The target is 4a-hydroxytetrahydrobiopterin dehydratase from Stramenopiles.

Target sequence: MLSLRKLSASPLVLVARGLSTRVTPTLLTETERAVAFQQITGAWQRVPERDAIRRSFEFRDFNEAWGFMGRSALLAEQMGHHPEWFNVYNRVDVTLSTHDCGGLSKNDIDMAIAMNSYAQAV

Starting minibinder sequence: SFDPNDSPETKRLKRQFFADMEKLLAIAENDESEKDAEEILRAMRIAGDFFMRGENLEKILKAMELVRKKFQ

All structures and binding effects here are predicted rather than measured, and they could be mistaken.

## Design 1: position 67

The starting sequence is the current lead, and the first edit is V to T at position 67, in binder helix 3. V67 rests against target T31. Predicted binding by this variant trails far behind that of the current lead, and the binder cannot be placed reliably on the target. Threonine is about the size of valine but trades a methyl for a hydroxyl, so this spot probably needs a nonpolar surface.

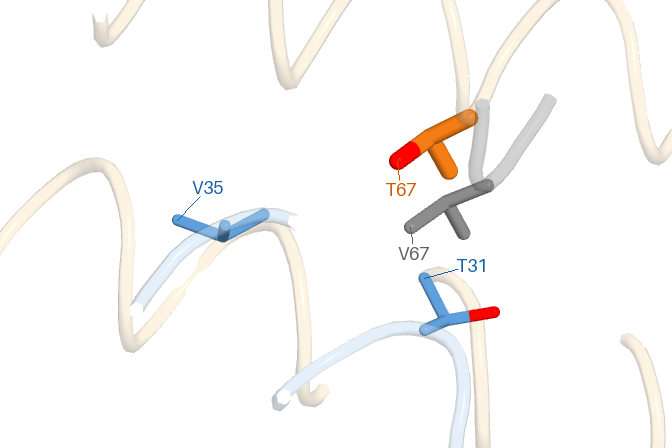
V to T at position 67 beside target T31 and V35, with the old side chain gray, the new one orange and target residues blue. Each close-up shows one of several predicted models, with close polar atoms joined by dashes; the text counts only contacts that most of the models share.

## Design 2: position 29

The edit is E to R at position 29, in helix 1, where the glutamate grazes target L2 and R5. The sequence containing it is predicted to bind more loosely. No dependable bound structure emerges, though repulsion between the new arginine and target R5 may contribute.

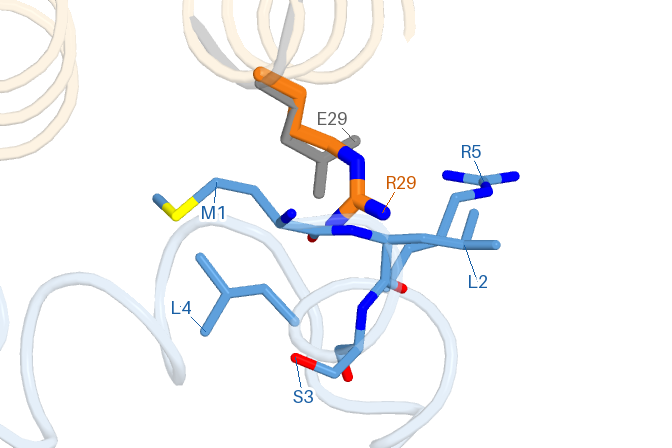
E to R at position 29, laid onto the earlier design's pose, with target M1 through R5.

## Design 3: position 63

Next comes A to M at position 63, in helix 3. The alanine lies against target V35 and Q38. For this variant, predicted affinity falls sharply, and the binder's placement becomes uncertain. Methionine is probably too long for the space between the two helices.

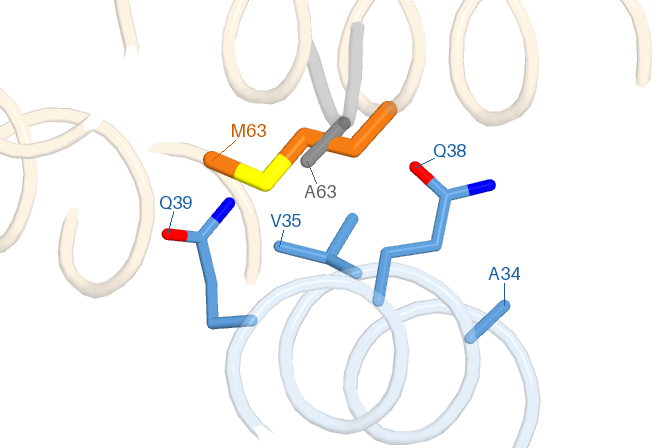
A to M at position 63, with target A34, V35, Q38 and Q39.

## Design 4: position 25

L to A at position 25 shortens a helix 1 side chain that brushes target L14. This edit is expected to raise affinity, and the design becomes the current lead. A25 lightly touches target L7, and binder L41 now settles against L7 too. Removing bulk may let this stretch of the target fit more comfortably.

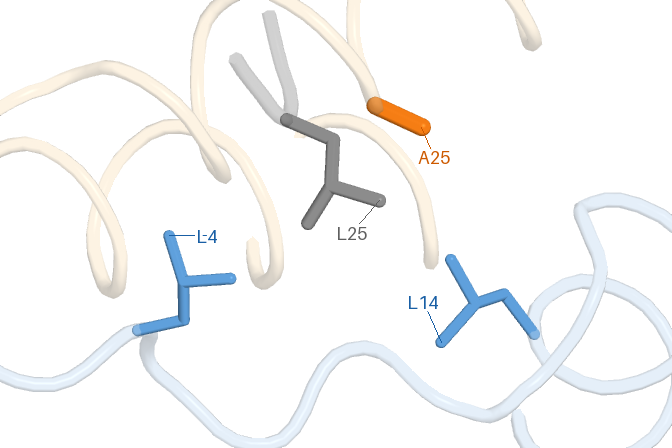
L to A at position 25, with target L4 and L14.

## Design 5: position 56

The edit is N to D at position 56, in the loop between helices 2 and 3. N56 makes a backbone hydrogen bond with target Q39. Predicted binding surpasses that of the current lead, so D56 is carried forward with A25.

The backbone bond remains, while binder L41 leaves target L7 and binder R42 loses a hydrogen bond to target T26. These contacts do not explain the gain. Aspartate often stabilizes the start of a helix, and it might do so for helix 3.

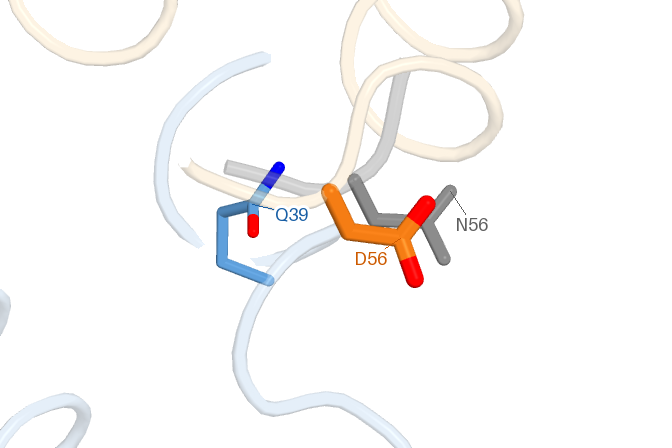
N to D at position 56, with target Q39.

## Design 6: position 29

E to T at position 29 replaces a glutamate that, in the current lead, skims target S8. The sequence containing threonine is predicted to bind much more loosely. T29 makes no lasting target contact, but so faint a loss hardly explains the result. Since arginine also fares poorly here, glutamate may matter for its negative charge or its support of helix 1.

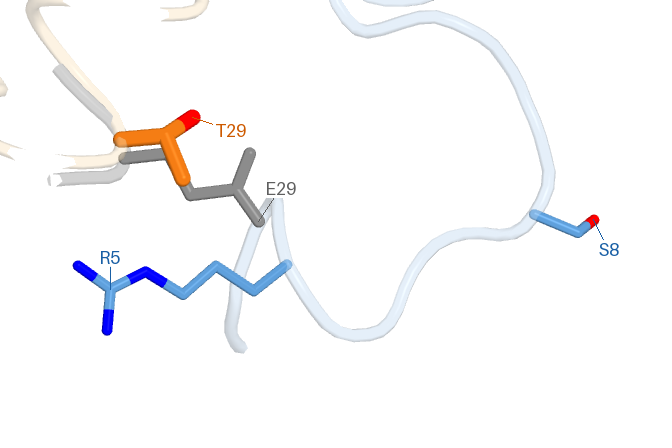
E to T at position 29, with target R5 and S8.

## Design 7: position 48

G to N at position 48 adds a side chain where helix 2 just reaches target V15. For this variant, computed affinity drops steeply, and no reliable binding arrangement is found. A plausible reading is that asparagine crowds a polar amide against a nonpolar patch.

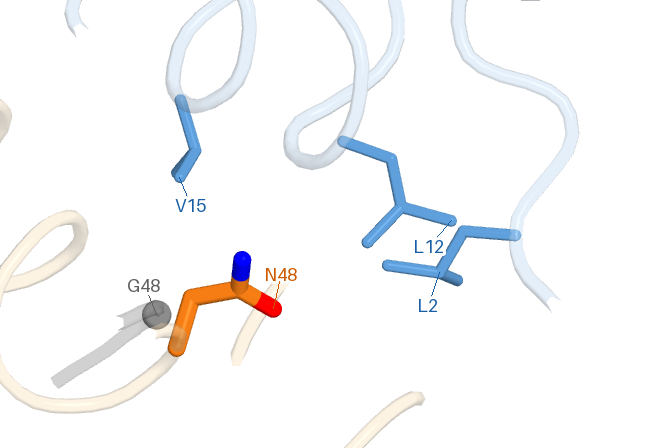
G to N at position 48, with target L2, L12 and V15.

## Design 8: position 70

The edit is K to Q at position 70, in helix 3. The lysine forms a salt bridge with target E30 and a hydrogen bond with target T31. This edit is expected to leave affinity about intact, and it is not kept. Q70 only grazes T31, so the lost bonds seem to be worth little, perhaps because water competes for them.

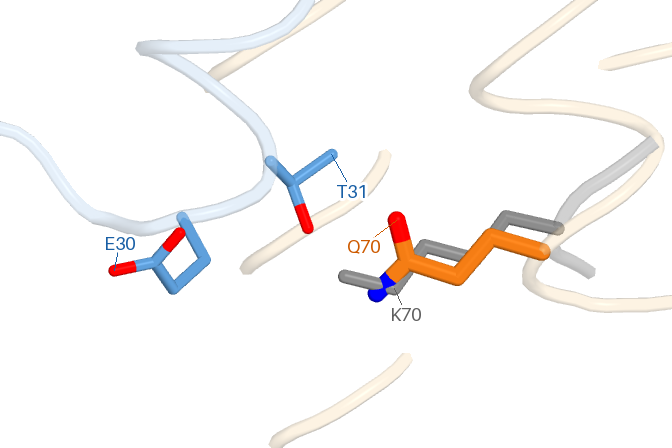
K to Q at position 70, with target E30 and T31.

## Design 9: position 49

D to N at position 49 removes a charge from helix 2. The aspartate touches target L19, forms a salt bridge with target K106 and sits near the like-charged target D110. Modelled binding falls far short of the current lead's, and the complex has no trustworthy geometry. Asparagine keeps nearly the same shape, which suggests that attraction to K106 outweighs any repulsion from D110.

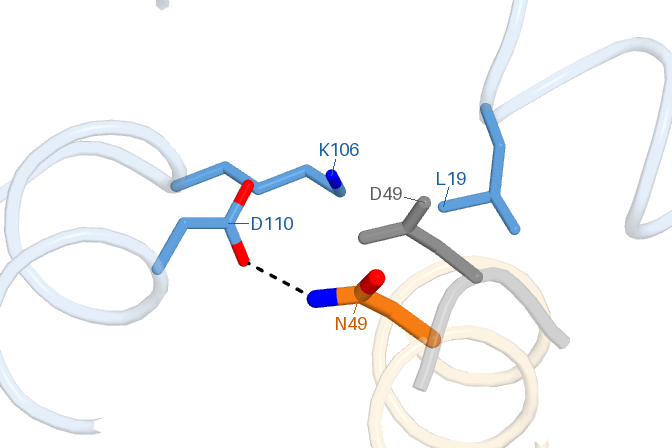
D to N at position 49, with target L19, K106 and D110.

## Design 10: position 22

E to R at position 22 reverses the charge of a helix 1 residue that leans on target P11. The resulting sequence is predicted to bind far more loosely. Its position on the target is unresolved, so contacts offer no explanation. Positive charge may be unwelcome near the target's basic N-terminal stretch.

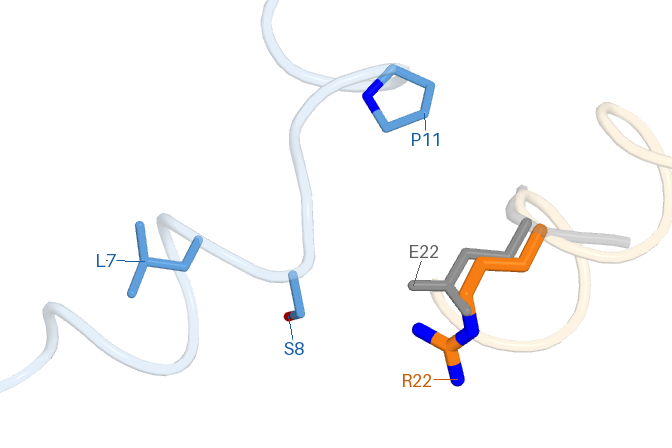
E to R at position 22, with target L7, S8 and P11.

## Design 11: position 70

K to R at position 70 keeps the charge of the lysine that bonds to target E30 and T31. For this variant, predicted affinity stays roughly level, and the current lead stands. R70 lies against E30 but makes neither bond. Together with glutamine, this suggests that several long polar side chains serve equally well.

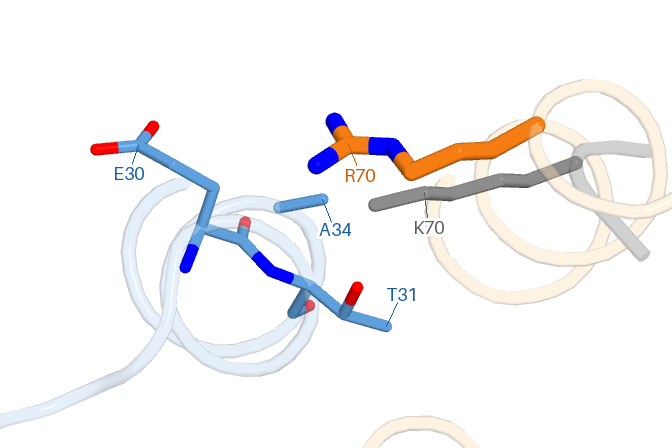
K to R at position 70, with target E30, T31 and A34.

## Design 12: position 71

The edit is F to I at position 71, at the end of helix 3, where the ring covers target T31. It is expected to lower affinity. I71 has no persistent target contact, binder K70 loses its hydrogen bond to T31, and binder R45 approaches the like-charged target R17. Isoleucine probably lacks the ring's reach.

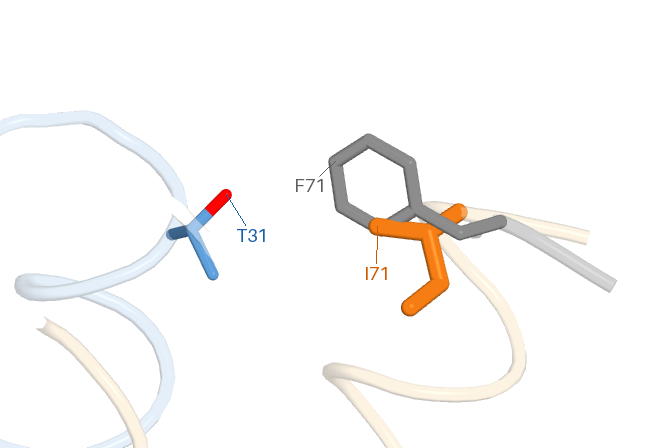
F to I at position 71, with target T31.

## Design 13: position 63

A to G at position 63 removes the methyl group that meets target V35 and Q38. Predicted binding far surpasses that of the current lead, and G63 joins A25 and D56 in the designs that follow.

G63 only brushes target A34, V35 and Q38. Elsewhere, binder R45 gains a hydrogen bond to the backbone of target G18. Binder F50 now presses against target K106, while binder D49 gives up that packing but keeps its salt bridge. Glycine usually destabilizes a helix, yet the predicted order here is glycine, then alanine, then methionine. Less bulk probably lets the binder seat better.

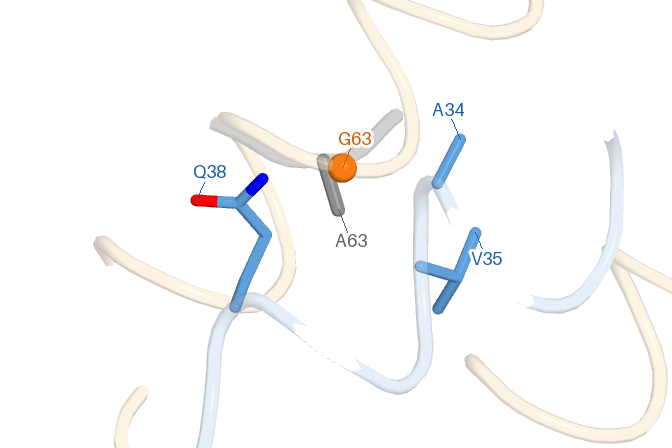
A to G at position 63, with target A34, V35 and Q38.

## Design 14: position 49

D to V at position 49 puts a nonpolar side chain where aspartate pairs with target K106, near target D110. The sequence containing valine is predicted to bind much more loosely.

V49 makes only glancing contact with target G18 and L19. Binder M52 gains contact with L19, but binder R45, I46 and F50 lose their links to target G18, A36 and K106 (a hydrogen bond and two packing interactions, respectively). As with asparagine, the missing salt bridge is the likely cause.

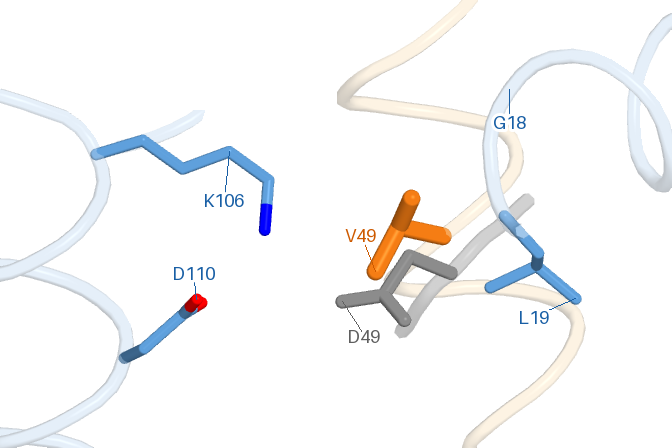
D to V at position 49, with target G18, L19, K106 and D110.

## Design 15: position 42

The edit is R to K at position 42, in helix 2. The arginine hydrogen bonds to target T26 and lies along target E32, forming a salt bridge. For this variant, computed affinity stays about level, and arginine is retained.

K42 keeps only the packing against E32. Hydrogen bonds from binder E39 and R45 to target T31 and G18 disappear, while binder M44 reaches target L14 and binder M52 reaches target V15 and L19. The nonpolar gains may offset the polar losses.

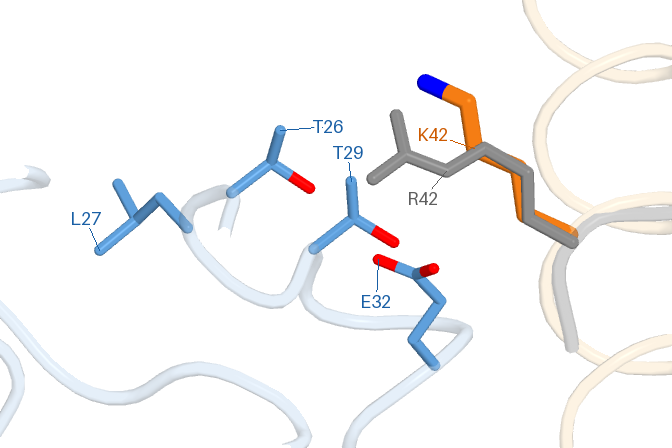
R to K at position 42, with target T26, L27, T29 and E32.

## Design 16: position 34

E to Q at position 34 neutralizes a helix 2 residue with no stable target contact. The edit is expected to leave affinity essentially intact, and the current lead is unchanged. Q34 likewise stays out of the interface. Binder R45 loses its hydrogen bond and packing with target G18, which suggests that this link is dispensable.

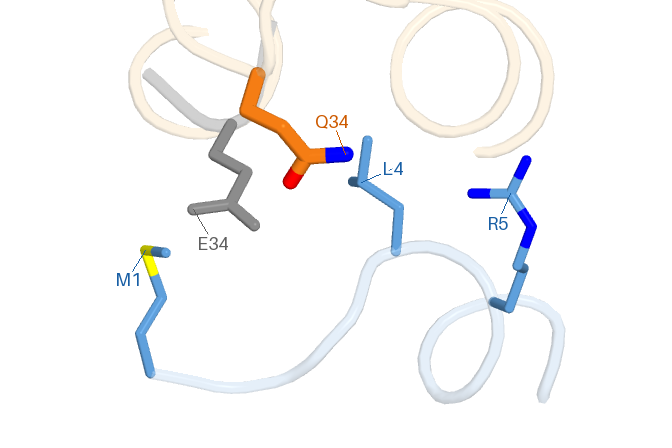
E to Q at position 34, with target M1, L4 and R5.

## Design 17: position 22

E to R at position 22 returns, now alongside G63, with the glutamate still resting on target P11. Predicted binding trails that of the current lead. R22 keeps the P11 contact, binder M52 gains target V15 and L19, and binder R45 loses its hydrogen bond to target G18. These shifts explain little, so charge again seems the likelier cause.

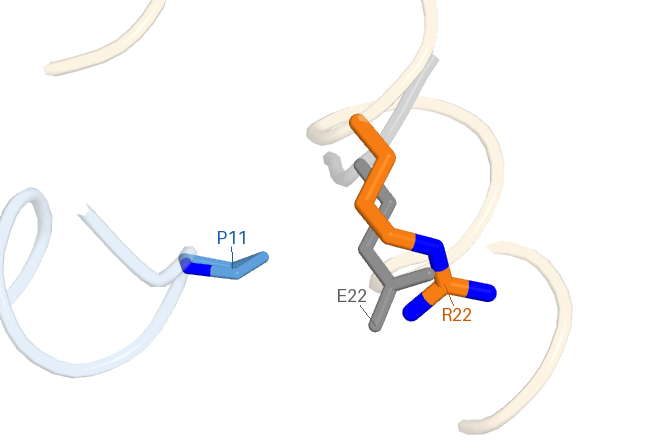
E to R at position 22, with target P11.

## Design 18: position 49

D to Y at position 49 places an aromatic ring where aspartate bridges to target K106, beside target D110. The sequence containing tyrosine is predicted to bind more loosely.

Y49 lies against target G18, K106 and D110 and hydrogen bonds to D110. Binder F17 and M44 gain contacts with target V15 and L14, but binder I46 leaves target A36, and binder R45 moves from target G18 toward the like-charged target R17. The added contacts may repay only part of the lost salt bridge.

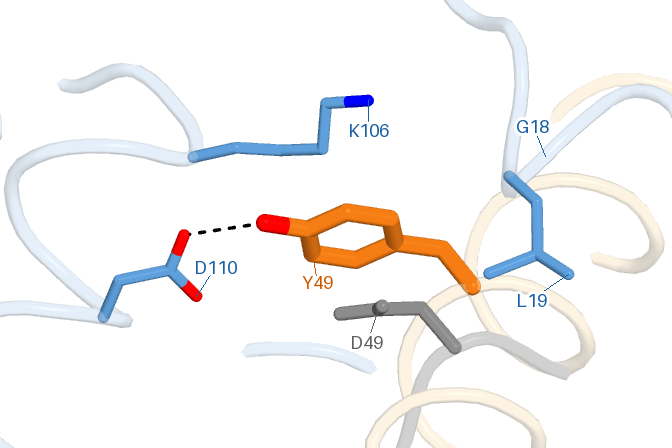
D to Y at position 49, with target G18, L19, K106 and D110.

## What the predictions favor

Design 13 ranks best overall, with predicted binding far above that of the start. It carries L to A at position 25, N to D at position 56 and A to G at position 63.

Its sequence: SFDPNDSPETKRLKRQFFADMEKLAAIAENDESEKDAEEILRAMRIAGDFFMRGEDLEKILKGMELVRKKFQ

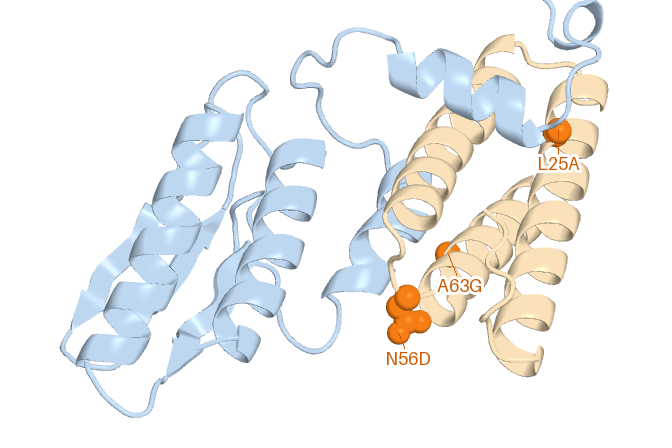
The whole final complex, with the target pale blue, the binder pale orange and the side chains that differ from the start as orange spheres.

In this confidently modelled interface, binder helices 2 and 3 make most of the contacts. Binder I46 and F50 cover the target surface around V35, A36 and K106, binder R53 pairs with target D110, and binder F18 and M21 meet target L12 and P11. No edit tests these binder positions, so their importance is inferred from structure alone.

Among the tested binder positions, the predictions favor aspartate at 49, opposite target K106, and nonpolar valine at 67 and phenylalanine at 71, over target T31. They favor small residues at 25 (alanine) and at 48 and 63 (glycine), along with aspartate at loop position 56 and glutamate at 22 and 29. Positions 34, 42 and 70 tolerate the similar polar residues tried. The changes to avoid are adding bulk at 48 or 63, making 67 polar, shortening 71, and removing the negative charge at 22, 29 or 49.